# Design review: a minibinder for an XRE family transcriptional regulator

The target was an XRE family transcriptional regulator.

Target sequence: MSLSLRDLAERSGVSAPMLSQVERGETSPTLQVAAKIAAGLDLRLSQLLRLDESGSVTVVKAGEGRRGGTAEGGHRFEVLTAPLPGQRAELSRHELKPGARTGREGDPPMHEPGSRETALVEHGTVVLVVDTERHELSAGDCVTFDADLPHHFENPGPDDAALLAVLSAGLRRS

Starting binder sequence: MKELFLRVAKFLYNEFKKNGEYKKAKEAKKYIKFAKRDFDSMLFTEYDQLKFIRNFLKWMGFKFPDQ

The predicted pose of the binder on its target:
């Protein structure tokens, strides 16, 4: 972790000894301490965004996106958009090996609440599972759905599949 | 960062259970399981880790100004 406890203490108003005790499991935070820690982490995120702020145009070159995936390698992805202040959309490319699915069963949402997802299948065939509905999608098909619903994509076929996903944030839900 | 997150998330999980907010408690449990398994493999940069934590907190009902 690159964030020092001293830096978090300054941003949160929680003493460094207290943060250390919480991190090691020697004491449990109170609700107030937990809220201060949360606020301090958010201030660090804001600082990172300001350091990366650019002009009106930001370019992410091919292969320079932020990568991730399951440890087994069945689901790999690359986030193609840069982290920017006020960012309302995130574009990512996802690759699924035969028999793989996005993420893992039981994973939490990896997006903020109130998000919508649009996915375009680049090649192969996938199945989108949203709540209890299954939707087969072939290359060129495009789907939009409420990302707050439990969902994942599956590749039940014998070939690799790939899709582009746009996650739109900032939607309000009552 | 992983351990601090896990301690805060476990605390919130227990608070939501005590208060009868079982949907939030269930959601917090999913985040805890994810972090124990995939925090380092799915969250490569400090930005990704902080964004994950911010998203978790938003699902738990915390409010943050736009940034």
């Amino acid at each position: 972790m690159s964030l020092s406890l001293r830096d978090l203490a300054e941003r949160s108003g929680v003493s460094a000894p207290m943060l250390s005790q919480v991190e090691r499991g020697e004491t449990s935070p109170t609700l107030q301490v937990a809220a201060k820690i949360a606020a301090g982490l958010d201030l660090r995120l804001s600082q990172l965004l300001r350091l990366d702020e650019s002009g009106s145009v930001t370019v992410v070159k091919a292969g320079e996106g932020r990568r991730g995936g399951t440890a087994e390698g069945g689901h790999r992805f690359e986030v193609l958009t840069a982290p920017l202040p006020g960012q309302r959309a995130e574009l990512s490319r996802h690759e699924l090996k035969p028999g793989a699915r996005t993420g893992r069963e039981g994973d939490p949402p990896m997006h903020e609440p109130g998000s919508r997802e649009t996915a375009l299948v680049e090649h192969g065939t996938v199945v989108l599972v949203v709540d209890t509905e299954r939707h087969e999608l072939s290359a060129g098909d495009c789907v939009t759905f409420d990302a707050d619903l439990p969902h994942h994509f599956e590749n039940p076929g014998p070939d690799d599949a790939a899709l582009l996903a746009v996650l739109s944030a900032g939607l309000r839900r009552s | 960062m992983k351990e601090l997150f896990l301690r805060v998330a476990k605390f919130l999980y227990n608070e939501f259970k005590k208060n009868g907010e079982y949907k939030k408690a269930k959601e917090a449990k999913k985040y805890i399981k994810f972090a124990k398994r995939d925090f380092d493999s799915m969250l490569f940069t400090e930005y990704d880790q902080l964004k994950f934590i911010r998203n978790f907190l938003k699902w738990m009902g915390f409010k943050f100004p736009d940034q």

All structures and binding effects described here were predicted by computation, and none was measured.

## Round 1: p.Asn55Thr

In mutant p.Asn55Thr, predicted target binding was greatly enhanced. On binder helix 3, Asn55 had rested against target His111 and Glu112 and hydrogen-bonded to the Met110 backbone. Threonine kept the packing but lost the bond, so local contacts did not explain the gain. Farther away, binder Asp38 left target Arg104 and, along with binder Ser41, bonded to the target Ala71 backbone, suggesting a better seating of helix 2. This variant became the reference, the design on which further edits were made and judged.

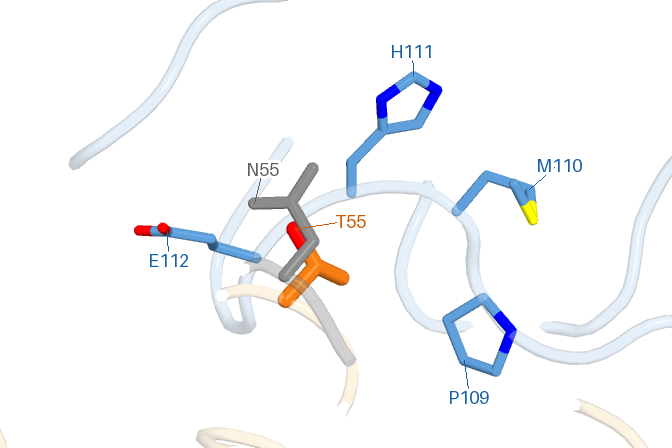
The p.Asn55Thr edit beside target Met110, His111 and Glu112, with the old side chain gray, the new one orange and target residues blue. The close-ups each come from a single predicted structure, whose polar contacts are dashed; the discussion ignores those that don't recur across predictions.

## Round 2: p.Glu27His + p.Glu46Gln

On this prediction, p.Glu27His + p.Glu46Gln would make binding weaker. On binder helix 3, Gln46 reduced a salt bridge with target Arg44 to a hydrogen bond and lost contact with target Ser2 and Leu3. His27, on helix 2, settled against target Pro109, while binder Asp38 lost its bond to target Ala71. Removing the charge opposite Arg44 was a plausible cost, though the edits were not tested separately.

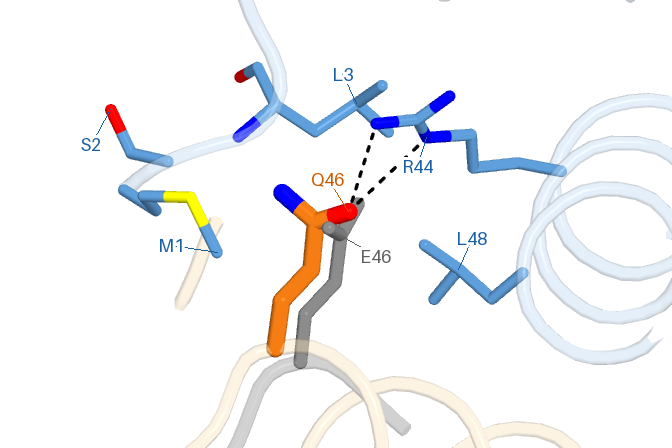
The p.Glu46Gln edit with target Ser2, Leu3, Arg44 and Leu48.

## Round 3: p.Glu3Asp

For the p.Glu3Asp variant, predicted affinity stayed about level with the reference. Either acid at this helix 1 position only grazed target Glu23, so shortening the side chain probably had little to disturb. The edit was not kept.

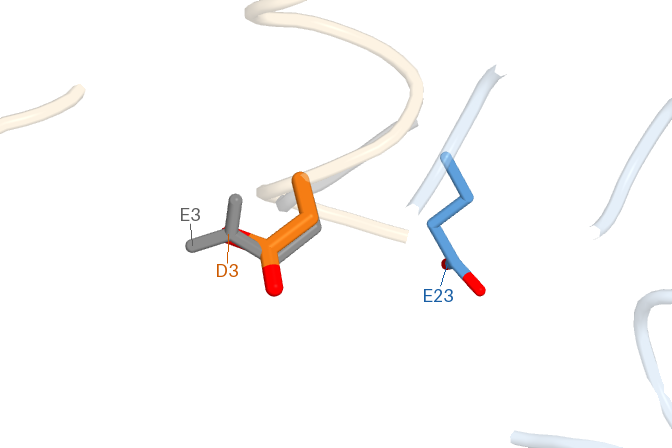
The p.Glu3Asp edit near target Glu23.

## Round 4: p.Arg7Glu + p.Phe34Trp

The pair p.Arg7Glu + p.Phe34Trp appeared beneficial to modelled binding. On binder helix 1, Arg7 had lain against target Val22, Glu23 and Gly25, whereas Glu7 made no lasting contact. On helix 2, Phe34 had touched target Pro108 and Met110, and Trp34 retained Met110. The broader ring may have covered that methionine better, but the contacts did not clearly explain the gain or assign it to either edit. Both entered the reference.

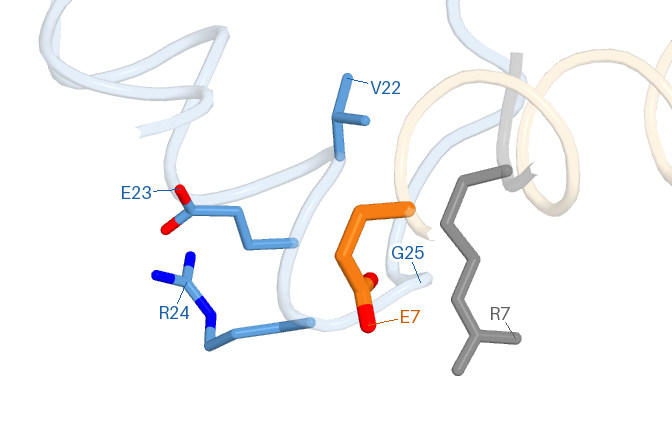
The p.Arg7Glu edit with target Val22, Glu23 and Gly25.

## Round 5: p.Trp59Asn

The expected effect of p.Trp59Asn on affinity was negligible. Binder Trp59, on helix 3, had spread across target Pro109, Pro113 and Asp148 and hydrogen-bonded to the His111 backbone. Asparagine kept only the bond, which suggested that the large ring contributed less than its footprint implied. The reference retained tryptophan.

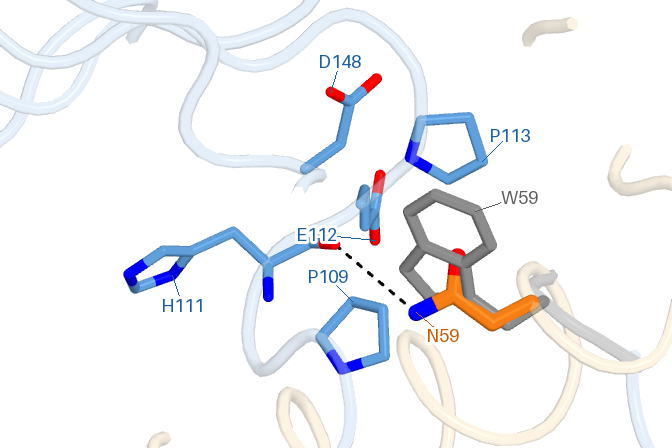
The p.Trp59Asn edit among target Pro109, His111, Pro113 and Asp148.

## Round 6: p.Asp38Lys

In summary, p.Asp38Lys was a large predicted setback. Binder Asp38, on helix 2, had hydrogen-bonded to the backbone of target Ala71; lysine reached that of Thr102 instead. Nearby, binder Ser41 lost bonds to target Gly69 and Ala71, and binder Met42 came away from target Thr70. Aspartate can accept a bond from a backbone amide, which the lysine side chain cannot, so the swap probably loosened this whole patch.

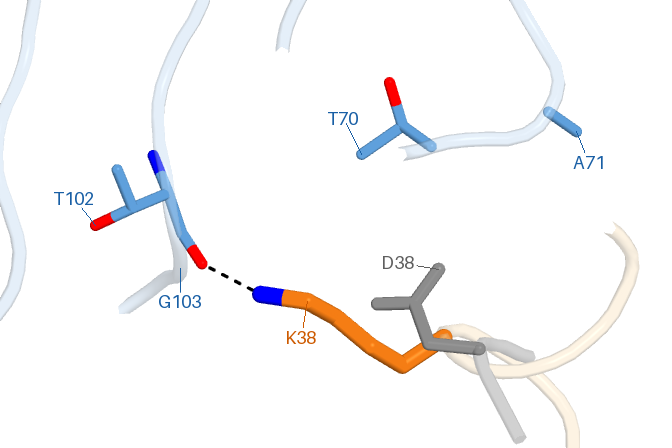
The p.Asp38Lys edit with target Thr70, Ala71 and Thr102.

## Round 7: p.Leu12Ile + p.Phe64His

In mutant p.Leu12Ile + p.Phe64His, computed target binding was essentially preserved. On binder helix 1, Leu12 had only brushed target Leu31, and isoleucine leaned on Ala34. In the binder's tail, His64 stayed against target Asp42 while exchanging Ala38 for Ala39. Both replacements were close in size to the originals, which may explain the tolerance. Neither was carried forward.

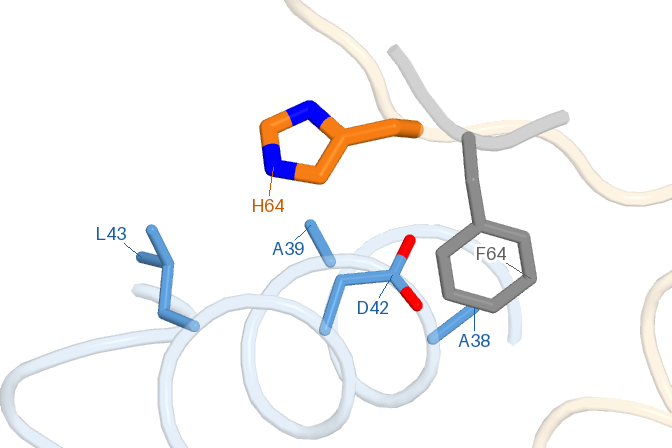
The p.Phe64His edit beside target Ala38, Ala39 and Asp42.

## Round 8: p.Leu50Asp + p.Trp59Thr

As modelled, p.Leu50Asp + p.Trp59Thr would make binding weaker. Binder Leu50, on helix 3, had nestled against target Arg44 and Leu45. Aspartate formed a salt bridge with Arg44 but brought a charge against the nonpolar Leu45. Binder Thr59 lost all steady contact, including the bond to target His111. Since round 5 had tolerated removal of the tryptophan ring, Asp50 was the likelier cause, although it was not isolated.

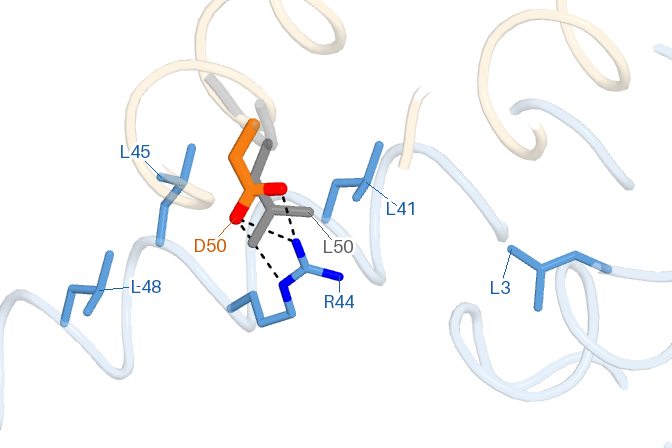
The p.Leu50Asp edit with target Leu41, Arg44, Leu45 and Leu48.

## Round 9: p.Leu12Asp

For the p.Leu12Asp variant, predicted affinity fell relative to the reference. Direct contacts explained little: leucine had skimmed target Leu31, and aspartate skimmed Thr30. However, binder Asp38 and Ser41 both lost their bonds to target Ala71. With isoleucine tolerated earlier, one inference was that position 12 needed a hydrophobic side chain to support the binder's own fold.

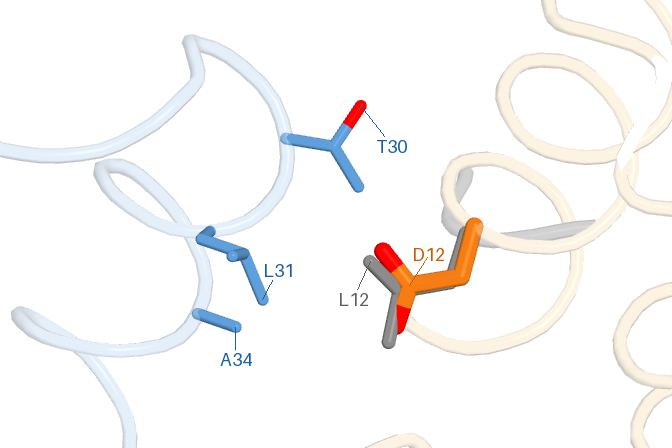
The p.Leu12Asp edit near target Thr30, Leu31 and Ala34.

## Round 10: p.Glu27Leu + p.Phe44Gln

The pair p.Glu27Leu + p.Phe44Gln appeared beneficial to predicted binding. Binder Glu27 had hardly reached the target, whereas Leu27 sat against target Pro108, which binder Trp34 now touched too. In the loop before binder helix 3, Gln44 met target Gly68, replacing a glancing contact between phenylalanine and target Arg67. Leucine plausibly suited the nonpolar proline ring, and glutamine the polar backbone of a strand, but their shares could not be separated. Both entered the reference.

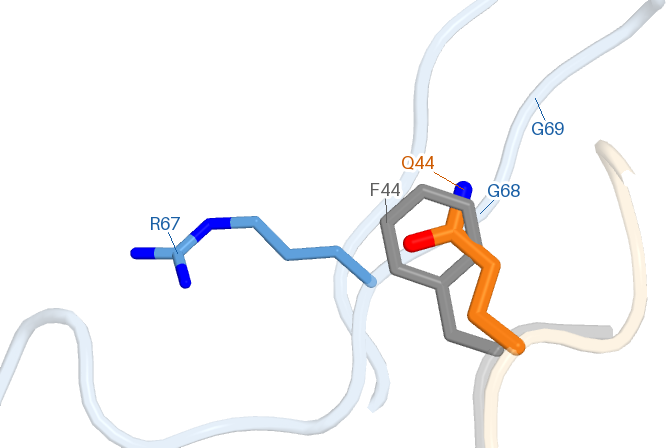
The p.Phe44Gln edit alongside target Arg67, Gly68 and Gly69.

## Round 11: p.Lys58Leu

No appreciable effect on affinity was predicted for p.Lys58Leu. On binder helix 3, leucine preserved the lysine's packing against target Glu112 and Pro113 but gave up its salt bridge to Glu112. That bridge may have been dispensable because binder Arg54 paired with the same glutamate. The reference was unchanged.

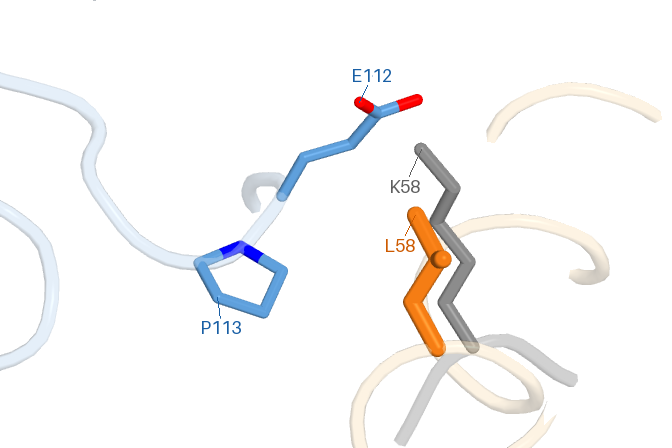
The p.Lys58Leu edit with target Glu112 and Pro113.

## Round 12: p.Trp34Tyr + p.Ser41Ile

Overall, p.Trp34Tyr + p.Ser41Ile was a computed setback. Binder Tyr34 touched target Asp107, Pro108 and Met110, just as tryptophan had. Farther along helix 2, Ser41 had hydrogen-bonded to the backbone of target Gly69 and Ala71, whereas isoleucine, bulkier and lacking a hydroxyl, only grazed Ala71. Binder Asp38 and Met42 also lost their bonds to that stretch, pointing to Ile41 as the more probable cause.

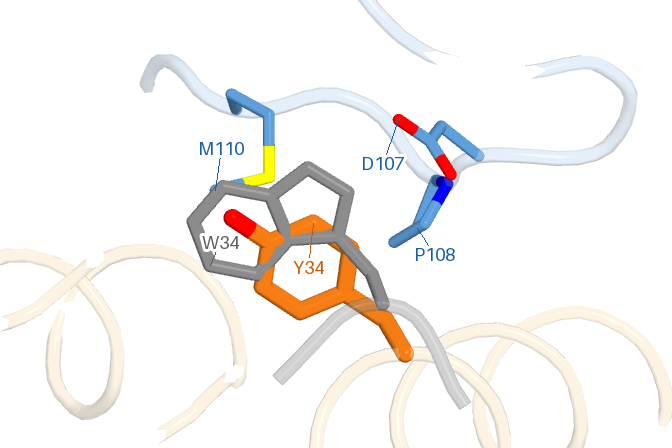
The p.Trp34Tyr edit beside target Asp107, Pro108 and Met110.

## Round 13: p.Leu27Trp + p.Arg54Tyr

In mutant p.Leu27Trp + p.Arg54Tyr, predicted target binding was sharply diminished. From binder helix 3, Arg54 had formed salt bridges with target Asp42 and Glu112, linking a helix to a loop. Tyrosine lost both and lay against target Leu45. Binder Trp27 kept target Pro108 and added Pro109. The missing positive charge seemed the stronger explanation, though a cost from the bulky tryptophan could not be excluded.

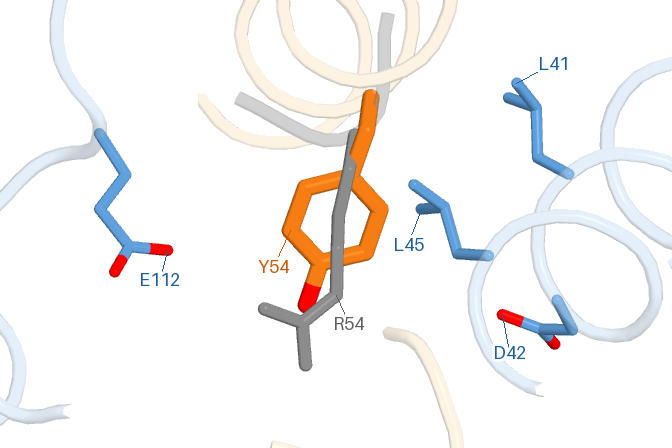
The p.Arg54Tyr edit with target Asp42, Leu45 and Glu112.

## Round 14: p.Tyr31Ile + p.Ser41Ile

On this prediction, p.Tyr31Ile + p.Ser41Ile would make binding much weaker. On binder helix 2, Tyr31 had run along target Pro108, Pro109 and Met110 and hydrogen-bonded to the Pro109 backbone; isoleucine reached only Pro108. Binder Ile41 touched target Thr70 and Ala71 but again lacked the serine's bonds. The drop exceeded that of round 12, which shared Ile41, suggesting an additional cost from losing Tyr31.

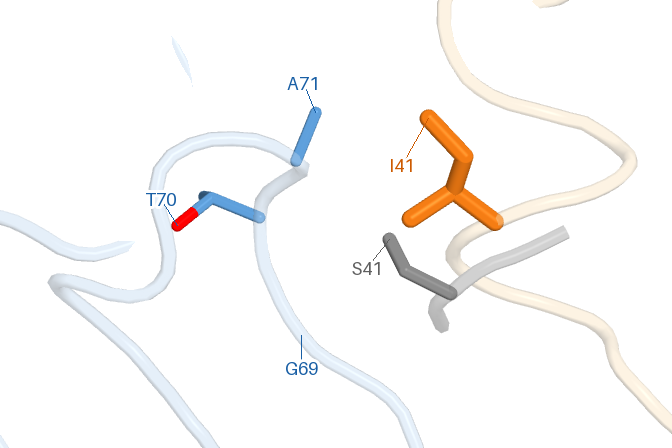
The p.Ser41Ile edit alongside target Gly69, Thr70 and Ala71.

## Round 15: p.Tyr47Val + p.Phe62Met

For the p.Tyr47Val + p.Phe62Met variant, modelled affinity stayed roughly level with the reference. On binder helix 3, Val47 retained target Leu48 and Pro83 but lost Leu45, Leu49 and Arg66. In the tail, Met62 only brushed target Ala38, where phenylalanine had covered Ala34 and Ala35. Binder Lys51 gained contact with target Leu45, perhaps compensating in part. Neither edit was kept.

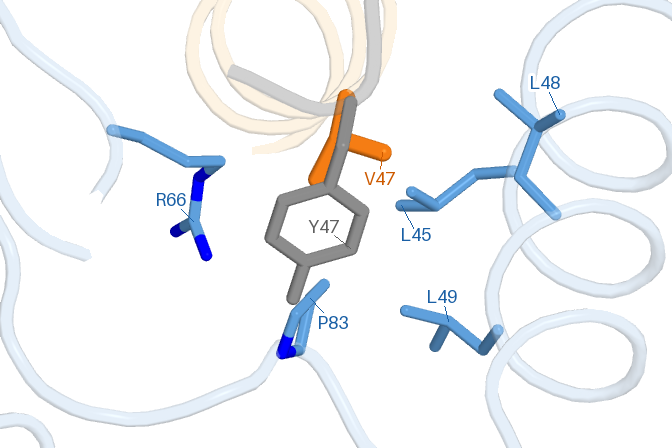
The p.Tyr47Val edit among target Leu45, Leu48, Leu49, Arg66 and Pro83.

## Round 16: p.Glu7Asp + p.Glu15Thr

The pair p.Glu7Asp + p.Glu15Thr appeared inconsequential for predicted binding. Neither glutamate on binder helix 1 had engaged the target consistently, and Asp7 did not either. Thr15 added a hydrogen bond to target Thr30, which may merely have replaced bonds to water. The reference stood.

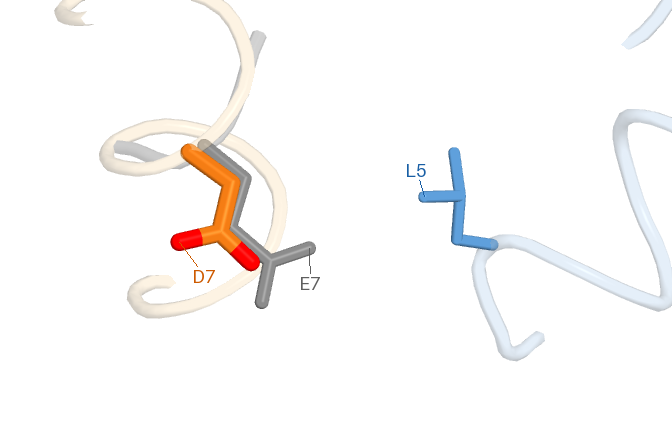
The p.Glu7Asp edit shown with target Leu5.

## Round 17: p.Trp59Val + p.Pro65Tyr

The expected effect of p.Trp59Val + p.Pro65Tyr on affinity was close to none. Binder Val59 lost both the tryptophan's packing and its bond to target His111, while tail position 65 remained at the fringe of target Asp42. Unless the edits offset each other, even that bond was dispensable, which strengthened the case against Asp50 in round 8. The pair was not adopted.

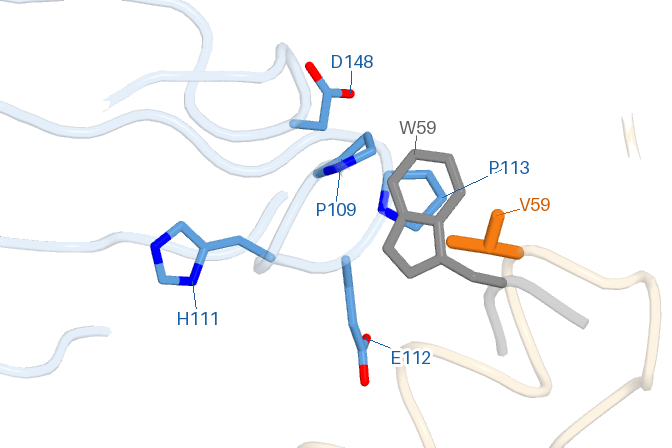
The p.Trp59Val edit with target Pro109, His111, Pro113 and Asp148.

## The resulting design and what the target wants

The best design was the reference from round 10, carrying p.Arg7Glu + p.Glu27Leu + p.Phe34Trp + p.Phe44Gln + p.Asn55Thr. It ranked far above the start, and its interface was predicted with confidence.

Final binder sequence: MKELFLEVAKFLYNEFKKNGEYKKAKLAKKYIKWAKRDFDSMLQTEYDQLKFIRTFLKWMGFKFPDQ

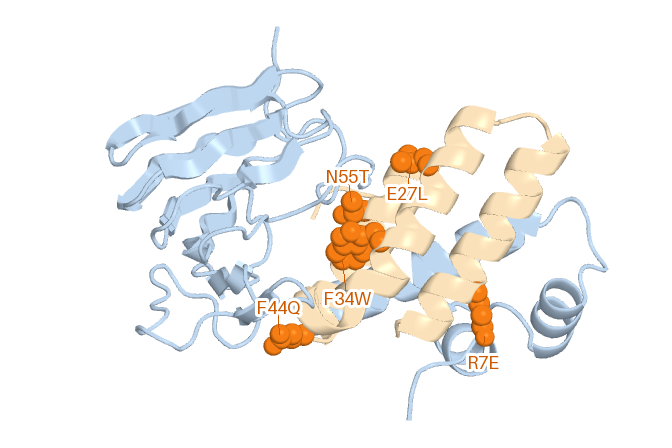
The whole final complex, with the target pale blue, the binder pale orange and side chains that differ from the start as orange spheres.

On binder helix 2, the predictions favored short polar side chains, Asp38 and Ser41, bonded to the target backbone from Gly69 to Ala71. Every variant that lost the bond between binder Asp38 and target Ala71 ranked lower. Against target Pro108 to Met110, they favored nonpolar and aromatic surface from binder Leu27, Tyr31 and Trp34, although that evidence came from paired edits.

On helix 3, the predictions favored threonine over asparagine at 55, the only gain traced to a single edit. Paired edits also supported a positive charge at binder 54 between target Asp42 and Glu112, a hydrophobic residue at 50 against target Leu45, and an acid at 46 opposite target Arg44.

Binder positions 3, 15, 47, 58, 59, 62, 64 and 65 each tolerated a replacement, some despite extensive contacts. The predictions argued against lysine at 38 and aspartate at 12 and, less directly, against isoleucine at 31 or 41, aspartate at 50, and removing the charge at 46 or 54.